The target is a lipocalin-like domain-containing protein from Tenacibaculum.

Target sequence: MKRVIILLFLMLGTTSLSYSQELKTLVSGKWFVDSMKIGDEKFEFSDGKNWLELSPDGRYQVMMSNKEESGTWKLIAGAKELEFDNESFEENLKIEKITETMLLVSARNKETIYTMWLKK

Starting nanobody, numbered sequentially along the chain: QVQLQESGGGLEQPGGSLRLSCATSGVSFSYAAIGWYRQAPGKQRELVATFILNFITKYADFVEGRFTISRDNAKNTVYLQMNGLRPEDTAVYYCHALFAPAGEEELKDYWGQGTQVTVSS

This is the structural model for those sequences.
Amino acid sequence: MKRVIILLFLMLGTTSLSYSQELKTLVSGKWFVDSMKIGDEKFEFSDGKNWLELSPDGRYQVMMSNKEESGTWKLIAGAKELEFDNESFEENLKIEKITETMLLVSARNKETIYTMWLKK
Amino acid sequence: QVQLQESGGGLEQPGGSLRLSCATSGVSFSYAAIGWYRQAPGKQRELVATFILNFITKYADFVEGRFTISRDNAKNTVYLQMNGLRPEDTAVYYCHALFAPAGEEELKDYWGQGTQVTVSS
């Protein structure tokens, strides 16, 4: 049975570093925006024109609405958050779900909560 | 009271231009989304162009660069500049806003009454 995760937690510091590095590996790469949900409304973006590229060296590039921006990003692994140096990201993106091919994040913009689905 | 009032529709020739306006009133809150939908006879209402939050602009694929959404915050007005009009653009165009009124947690959709755009064949 694949219940080795409990044993990995017993390997304290090394386990923590492995977890942070594994999460960073999953998060790193080029993510295409698939959709955004605000309340009950869903907006589709699956034409390949909107994307977020997170480089392992801490740089990012984003293309959204024909506007390209770049800067630095940081993984706050304990909180499962992505932090950006750009004021366009008013708050950190919280990682709600992540796989090798899918990333679900949430954030607040002013008083509005939104979620965004991205895919590789 | 929230009100959305469209204007600027009319009859045009193929290749022509129209500018739609949506005057908003009774709003004291930021919109989560504001933009334009259209509905042709016998068809479902479909997105044309919208602002989402304060940093995203989305256009439907059929726009193909012919339309531009813009806004003038001082006038509380959202515009749709429509160039290169085609007969298939014939529809009622609706202004749409998505936001939560003060003291409410739930976002609501608000719609104008619509303005007719007719492009001759």
């Amino acid at each position: 049975m694949k219940r080795v995760i409990i044993l990995l937690f017993l390997m304290l510091g090394t386990t923590s570093l492995s977890y942070s590095q594994e999460l960073k590996t999953l998060v790193s790469g080029k993510w295409f925006v698939d959709s955004m949900k605000i309340g009950d409304e869903k907006f589709e973006f699956s034409d390949g024109k909107n994307w977020l590229e997170l480089s392992p060296d801490g740089r990012y590039q984003v293309m959204m609405s024909n506007k390209e921006e770049s800067g630095t990003w940081k993984l706050i692994a304990g909180a499962k958050e992505l932090e950006f140096d750009n004021e366009s990201f008013e708050e950190n993106l919280k990682i709600e779900k992540i796989t090798e091919t899918m990333l679900l994040v949430s954030a607040r913009n002013k008083e509005t909560i939104y979620t965004m689905w991205l895919k590789k | 009271q929230v009100q959305l009032q469209e204007s600027g529709g009319g009859l045009e020739q193929p290749g022509g231009s129209l500018r739609l306006s949506c005057a908003t009133s009774g709003v004291s809150f930021s919109y989560a989304a504001i933009g334009w939908y259209r509905q042709a006879p016998g068809k479902q209402r479909e997105l044309v162009a919208t602002f989402i939050l304060n940093f995203i602009t989305k256009y439907a694929d059929f726009v193909e660069g012919r339309f531009t959404i813009s806004r003038d915050n001082a006038k509380n007005t959202v515009y749709l500049q429509m160039n290169g009009l085609r007969p298939e653009d014939t529809a009622v165009y609706y202004c749409h806003a998505l936001f939560a009124p003060a003291g409410e947690e739930e976002l609501k959709d608000y719609w104008g009454q619509g303005t007719q755009v007719t492009v001759s064949s």

All structures and effects on binding described here are computed predictions, not measurements.

## Candidate 1: L53P

Binder Leu53, in CDR2, lies against target Ile38, Asn109, Thr112 and Tyr114. With L53P, affinity for the target is predicted to fall sharply. No reliable bound arrangement emerges. Proline probably removes much of leucine's packing, and its ring may also distort the loop.

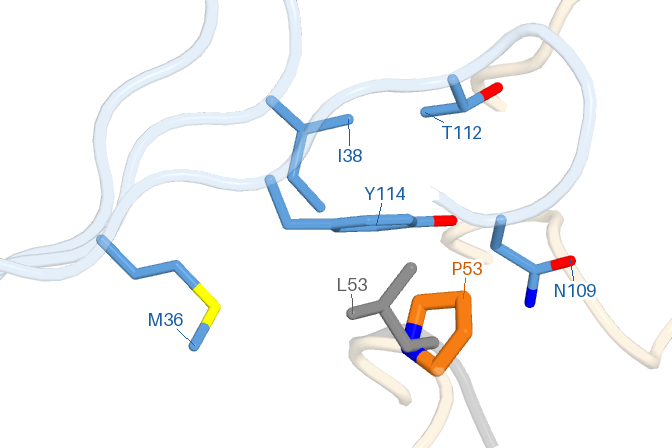
L53P near target Ile38, Asn109, Thr112 and Tyr114, with the old side chain gray, the new one orange and target residues blue. Only one of the repeated predictions is pictured each time, with dashes for its possible hydrogen bonds; some don't hold up in repeat predictions, and the text doesn't count them.

## Candidate 2: I52Y

Binder Ile52, also in CDR2, rests on target Phe43 and Phe45. By the model's reckoning, the I52Y variant is a far weaker binder than the working design, which is still the starting sequence. Its placement on the target is uncertain. Tyrosine may be too bulky to fit against these aromatic rings.

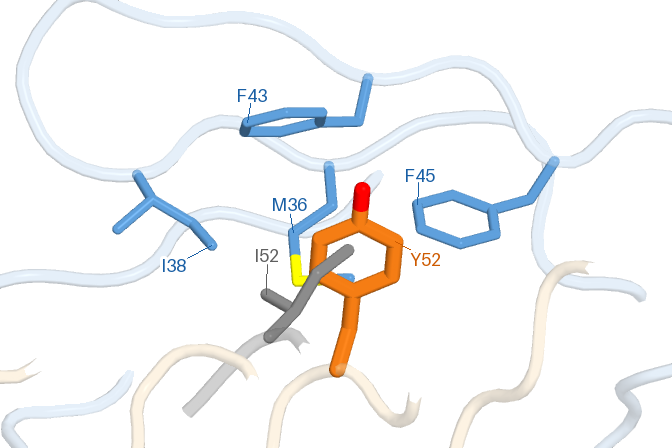
I52Y beside target Phe43 and Phe45.

## Candidate 3: T57Y and K58H

In CDR2, binder Thr57 makes a backbone hydrogen bond to target Ser65. Binder Lys58 hydrogen-bonds to the backbone of target Glu44 and lies against Glu44 and Phe45. As long as T57Y and K58H are included, the binder is expected to badly underperform the working design. The complex cannot be modelled with confidence. Either new ring might disturb this hydrogen-bonded stretch.

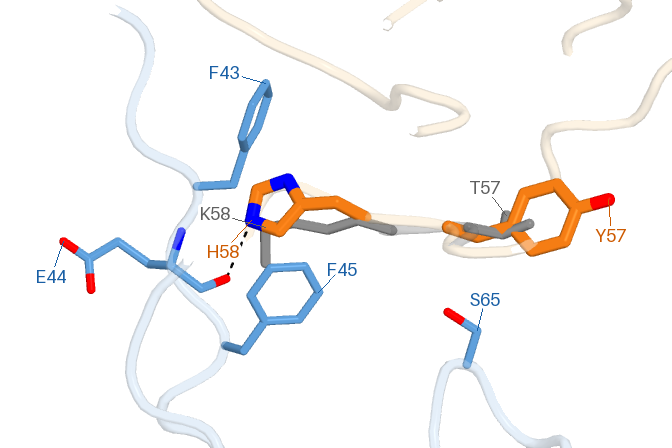
T57Y and K58H with target Glu44, Phe45 and Ser65.

## Candidate 4: I52L

This substitution reshapes binder Ile52, over target Phe43 and Phe45, without changing its size. For the binder carrying I52L, predicted association is on par with the working design. Leucine keeps both phenylalanines and reaches target Ile38, while binder Lys58 stops packing against target Glu44. Either aliphatic isomer seems to suit this greasy surface, and Ile52 stays.

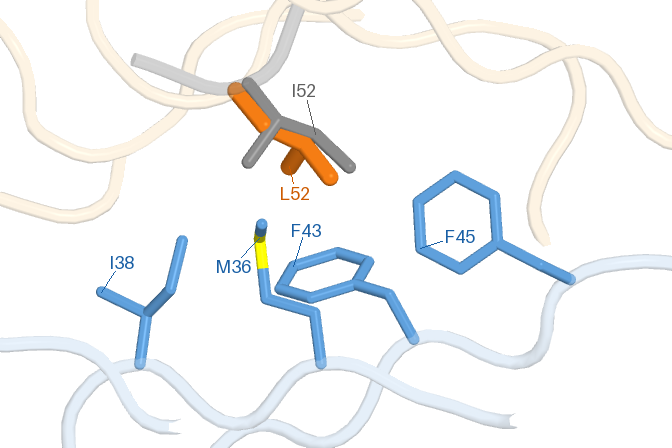
I52L among target Ile38, Phe43 and Phe45.

## Candidate 5: L53I and L107M

Binder Leu53 touches target Ile38, Asn109, Thr112 and Tyr114, and CDR3 Leu107 also meets Ile38. With L53I and L107M, affinity is expected to stay about level. Ile53 exchanges target Ile38 for Met36, while Met107 keeps Ile38 and adds Thr112. These similar hydrophobic side chains apparently just redistribute the packing. Neither is kept.

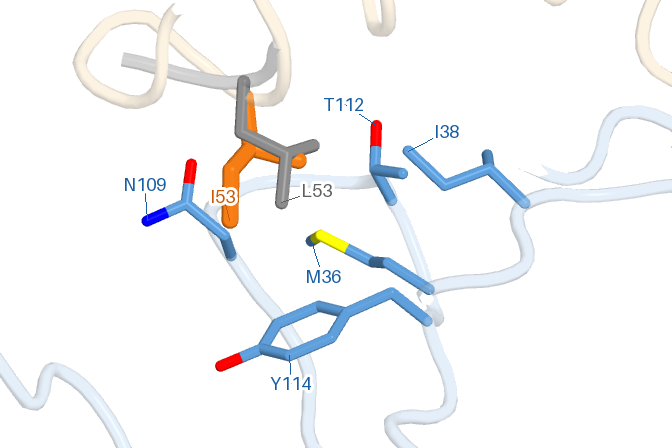
L53I with target Met36, Ile38, Asn109, Thr112 and Tyr114.

## Candidate 6: T57I and L98Y

Binder Thr57 bonds through its backbone to target Ser65, and CDR3 Leu98 contacts target Ile38 and Glu41. The model rates the T57I and L98Y variant about as good a binder as the working design. Ile57 retains the backbone bond, which needs no threonine hydroxyl. Tyr98 touches target Glu41 and hydrogen-bonds to the backbone of Ile38 and Asp40. Lost packing between binder Lys58 and target Glu44 may offset this. The pair is not adopted.

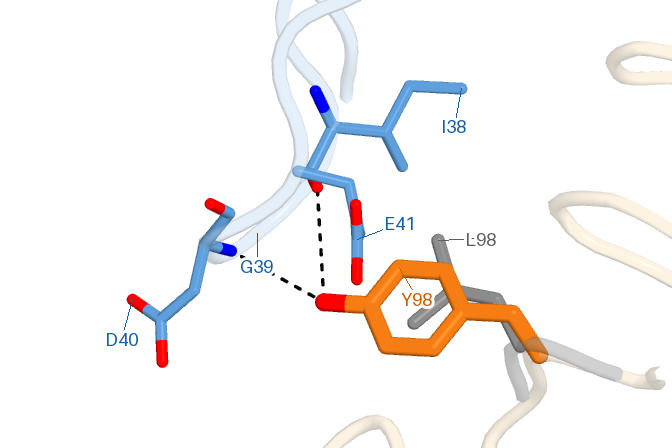
L98Y beside target Ile38, Gly39, Asp40 and Glu41.

## Candidate 7: I56F and L107F

Binder Ile56, in CDR2, sits on target Met36, Phe45 and Met64, while binder Leu107 touches target Ile38. With I56F and L107F included, the binder is predicted to underperform the working design. Phe56 additionally reaches target Val33 and Asn50, and Phe107 adds Gly39 and Thr112. Wider contact does not explain the decline, though a rigid ring may fit awkwardly at either site.

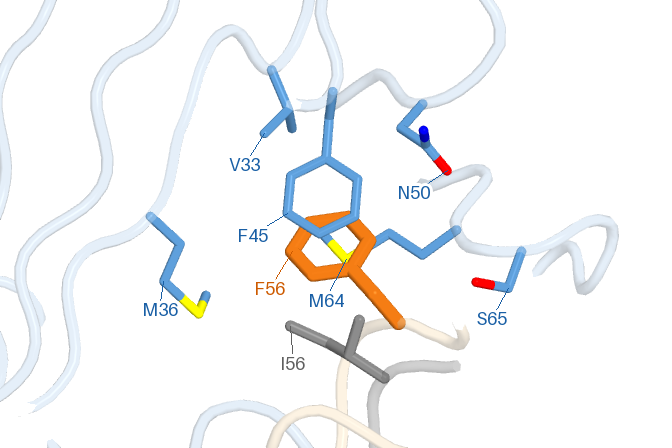
I56F among target Val33, Met36, Phe45, Asn50 and Met64.

## Candidate 8: A33S and K58T

Binder Ala33, in CDR1, only grazes target Phe43, whereas binder Lys58 lies along target Glu44 and Phe45. For the binder carrying A33S and K58T, modelled association is disfavored relative to the working design. Ser33 now contacts Phe43. Thr58 keeps Phe45 and the bond to Glu44's backbone but no longer packs against Glu44. The cost could come from this shorter reach or from placing serine's hydroxyl against a nonpolar ring.

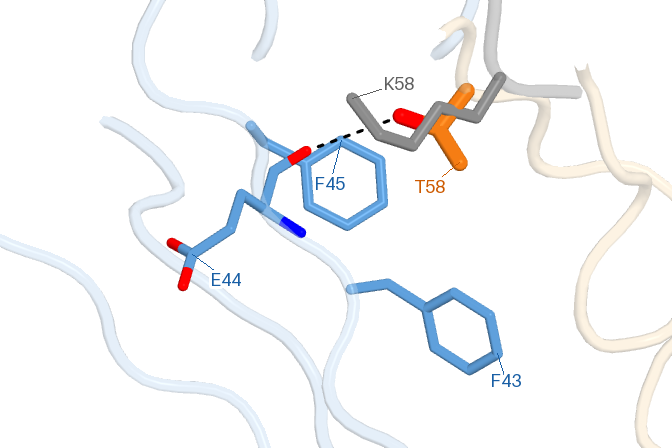
K58T alongside target Phe43, Glu44 and Phe45.

## Candidate 9: I56V

Here binder Ile56, on target Met36, Phe45 and Met64, is shortened by one carbon. In the event of I56V, computed affinity decreases. Valine retains those neighbors and gains a backbone hydrogen bond to target Ser65, while binder Leu98 loses target Ile38. The smaller side chain probably fills the hydrophobic patch less completely.

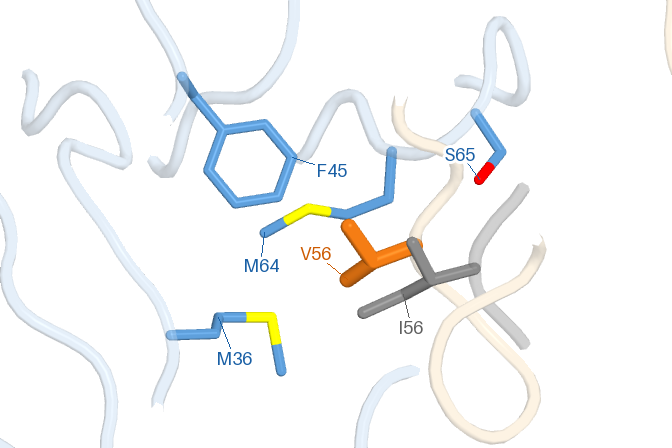
I56V with target Met36, Phe45, Met64 and Ser65.

## Candidate 10: I56L and L98Y

Binder Ile56 contacts target Met36, Phe45 and Met64, and binder Leu98 contacts target Ile38 and Glu41. By the model's reckoning, the I56L and L98Y variant is a stronger binder, and it becomes the working design.

Both positions keep their partners. Leu56 adds target Asn50, and Tyr98 hydrogen-bonds to the backbone of target Asp40. Nearby, binder Phe55 gains target Met36 and a backbone bond to Ser65. Leucine branches farther from the backbone than isoleucine and may seat CDR2 better. L98Y brings no net gain alongside T57I, which hints at a role for Leu56, but neither substitution is tested alone.

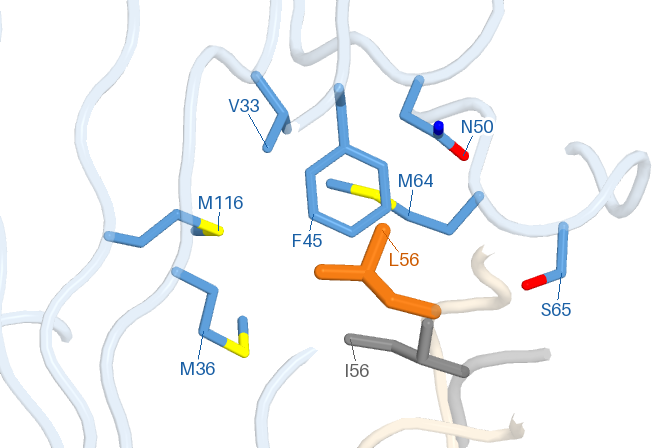
I56L among target Met36, Phe45, Asn50, Met64 and Ser65.

## Candidate 11: L53P and F55L

Binder Leu53 now touches target Met36, Ile38, Asn109, Thr112 and Tyr114. Its CDR2 neighbor Phe55 touches target Met36, Met64, Phe89 and Tyr114. As long as L53P and F55L are present, the binder is expected to fall far behind the working design. Pro53 retains only Ile38, and Leu55 meets target Met36, Phe89 and Met116, so neither covers Tyr114. Proline, damaging by itself earlier, is the likelier cause.

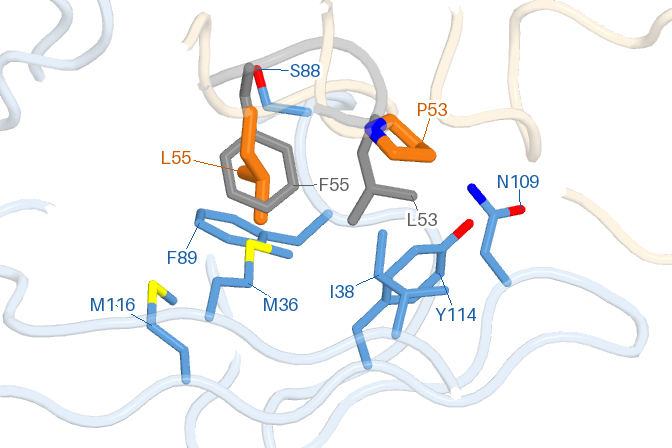
L53P and F55L with target Met36, Ile38, Phe89, Tyr114 and Met116.

## Candidate 12: L56W and T57F

Binder Leu56 nestles among target Met36, Phe45, Asn50 and Met64, while binder Thr57 now bonds to target Ser65 through both backbone and side chain. For the binder carrying L56W and T57F, predicted association is strongly disfavored relative to the working design. Trp56 leaves Phe45 and Asn50 for target Phe89 and Met116, and Phe57 cannot make the side-chain bond. Binder Phe55 also loses its bond to Ser65, suggesting that the added bulk displaces the loop.

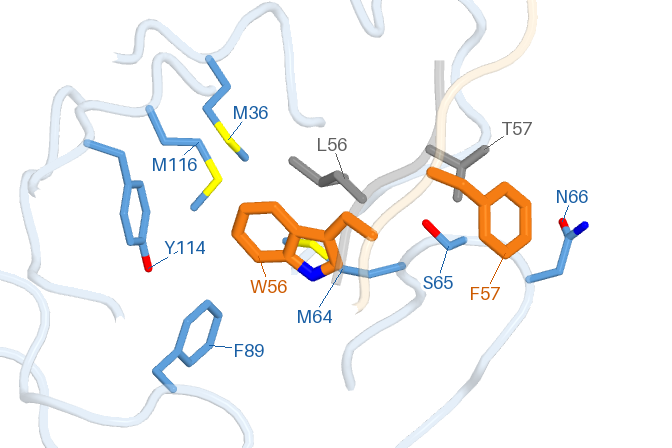
L56W and T57F near target Met36, Met64, Ser65, Phe89 and Met116.

## Candidate 13: I34L and F55Y

Binder Ile34, in CDR1, has no consistent target contact, while binder Phe55 lies against target Met36, Met64, Phe89 and Tyr114. With I34L and F55Y, affinity is predicted to decrease. Leu34 still lacks a steady partner, and Tyr55 merely brushes target Ser65, Ser88 and Asn109. The hydrophobic patch may reject the hydroxyl, although an indirect effect of Leu34 remains possible.

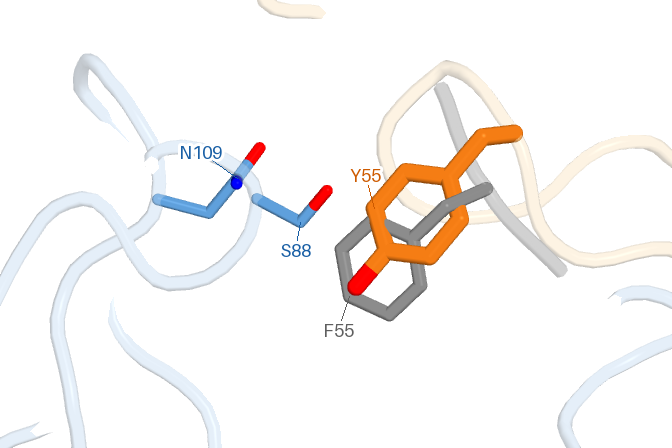
F55Y near target Ser88 and Asn109, with the old binder laid onto the new pose.

## Candidate 14: D109H

Binder Asp109, in CDR3, holds its negative charge close to that of target Glu41. The model makes the D109H variant a stronger binder than the working design, so it is carried forward. His109 packs against Glu41, and binder Tyr31 gains contact with target Lys110 and a backbone bond to Thr112. Some CDR2 packing is lost, but relief of charge repulsion plausibly outweighs it.

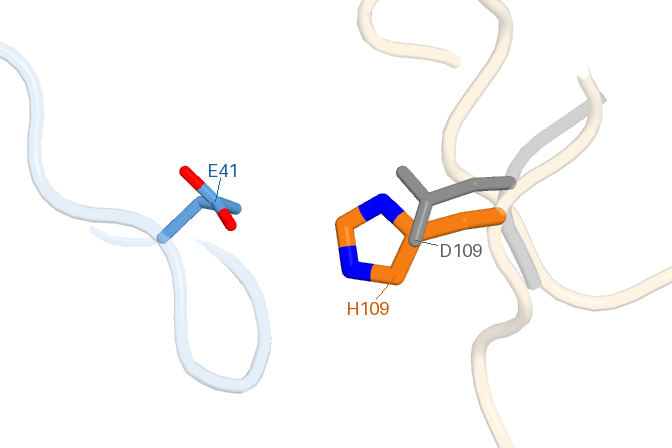
D109H beside target Glu41.

## Candidate 15: S30L and Y98F

Binder Ser30, in CDR1, scarcely reaches target Asn109. Binder Tyr98 contacts target Ile38, Gly39 and Glu41 and bonds to the backbone of Asp40. With S30L and Y98F included, the binder is expected to trail the working design by a wide margin. Leu30 only skims target Glu90. Phe98 keeps Ile38 and Glu41 but loses Gly39 and the hydrogen bond. The missing hydroxyl may matter, but CDR1 contacts also shift, so the cause is not isolated.

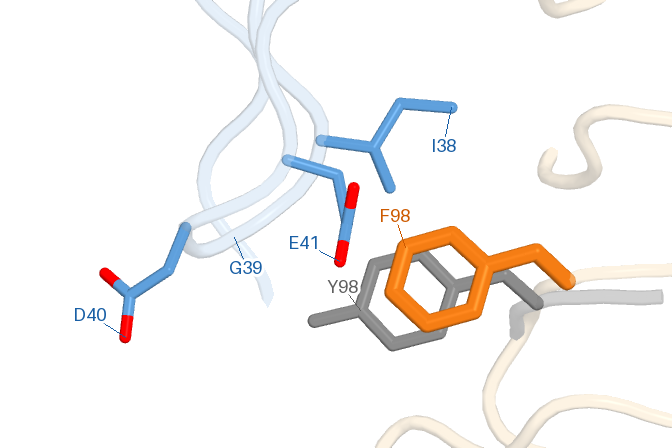
Y98F with target Ile38, Gly39, Asp40 and Glu41.

## Candidate 16: A33H

Binder Ala33 now rests against target Phe43. For the binder carrying A33H, computed association is less favorable than for the working design. His33 still touches Phe43 and CDR3 gains hydrogen bonds to target Asp40, but binder Tyr31 loses its bond to target Thr112, and binder Phe55 and Thr57 lose bonds to target Ser65. A larger, more polar residue here may nudge the binder out of position.

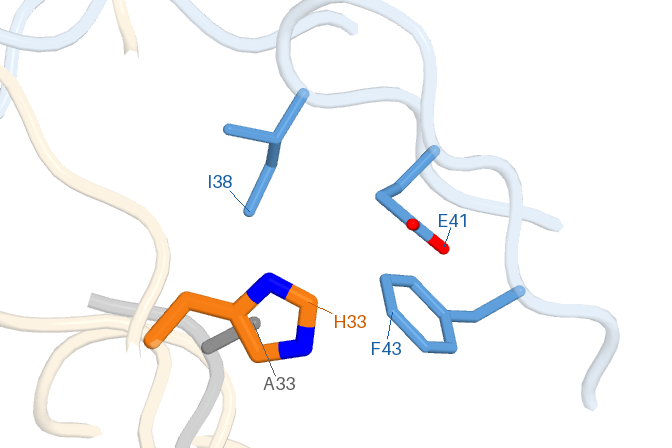
A33H near target Ile38, Glu41 and Phe43.

## Candidate 17: L56V and Y98D

Binder Leu56 contacts target Met36, Phe45, Asn50 and Met64, and binder Tyr98 lies along target Ile38 to Glu41. In the event of L56V and Y98D, affinity is expected to drop. Val56 no longer reaches Asn50. Asp98 loses the bond to the target backbone and brings negative charge beside Asp40 and Glu41. Underfilling and repulsion probably both contribute, consistent with I56V and D109H.

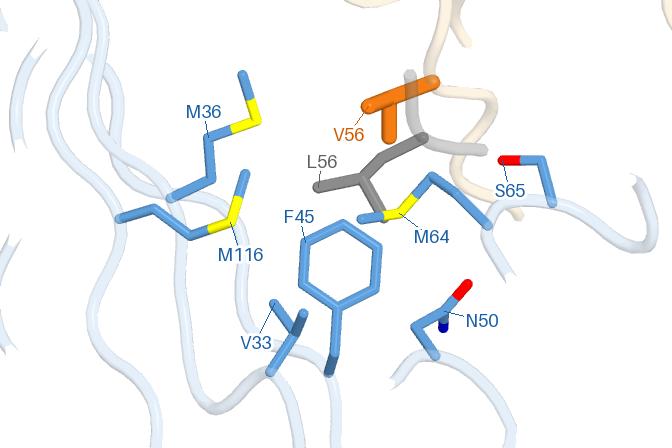
L56V among target Met36, Phe45, Asn50 and Met64.

## Candidate 18: N54D and A100R

Binder Asn54, in CDR2, lightly touches target Ser88 and Asn109, and CDR3 Ala100 hardly meets target Glu111. By the model's reckoning, the N54D and A100R variant binds more strongly than the working design, and both substitutions are kept. Asp54 hydrogen-bonds to target Asn109 and forms a salt bridge with Lys110, while Arg100 stays at the fringe of Glu111. The salt bridge is the more evident explanation, but longer-range attraction between Arg100 and Glu111 may also help.

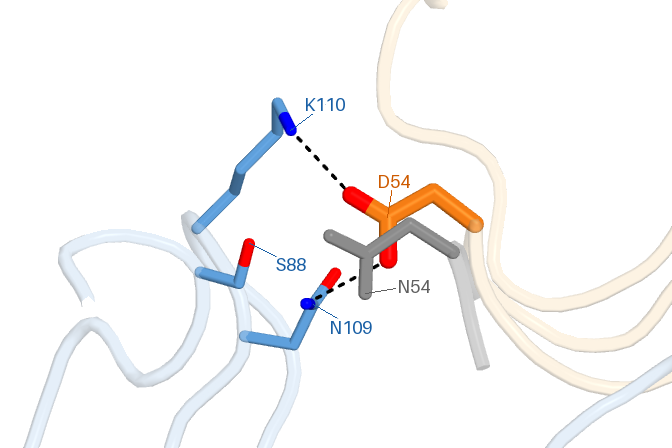
N54D with target Ser88, Asn109 and Lys110.

## What the predictions favor

The best design overall is candidate 18, which carries N54D, I56L, L98Y, A100R and D109H. It is predicted to bind far better than the starting nanobody, with a confidently modelled interface.

Final sequence: QVQLQESGGGLEQPGGSLRLSCATSGVSFSYAAIGWYRQAPGKQRELVATFILDFLTKYADFVEGRFTISRDNAKNTVYLQMNGLRPEDTAVYYCHAYFRPAGEEELKHYWGQGTQVTVSS

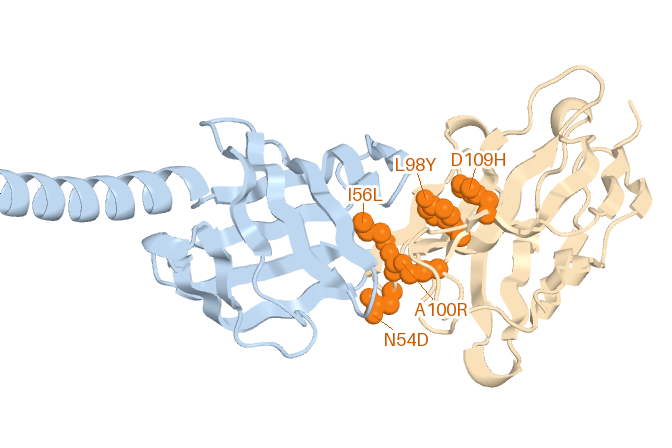
The whole final complex, with the target pale blue, the binder pale orange and side chains that differ from the start as orange spheres.

The predictions favor a CDR2 whose hydrophobic side chains closely match the target surface formed by Met36, Ile38, Phe43, Phe45, Met64 and Tyr114. On the binder, that means leucine or isoleucine at 52 and 53, phenylalanine at 55 and leucine at 56. Binder Thr57 and Lys58 border this core with hydrogen bonds to target Ser65 and Glu44, and binder position 33 does best as a small alanine.

Around the core, they favor polar complementarity. Binder Tyr98 and His109 offer hydrogen bonds to target Asp40 and Glu41 without adding negative charge, while binder Asp54 pairs with target Lys110. Of these substitutions, only D109H is tested alone.

The predictions argue against proline at binder position 53, tyrosine at 52, valine at 56, histidine at 33 and acidic residues facing target Asp40 and Glu41. Paired substitutions also cast doubt on aromatic rings at binder positions 56 to 58, on adding a hydroxyl at 55 and on removing the one at 98.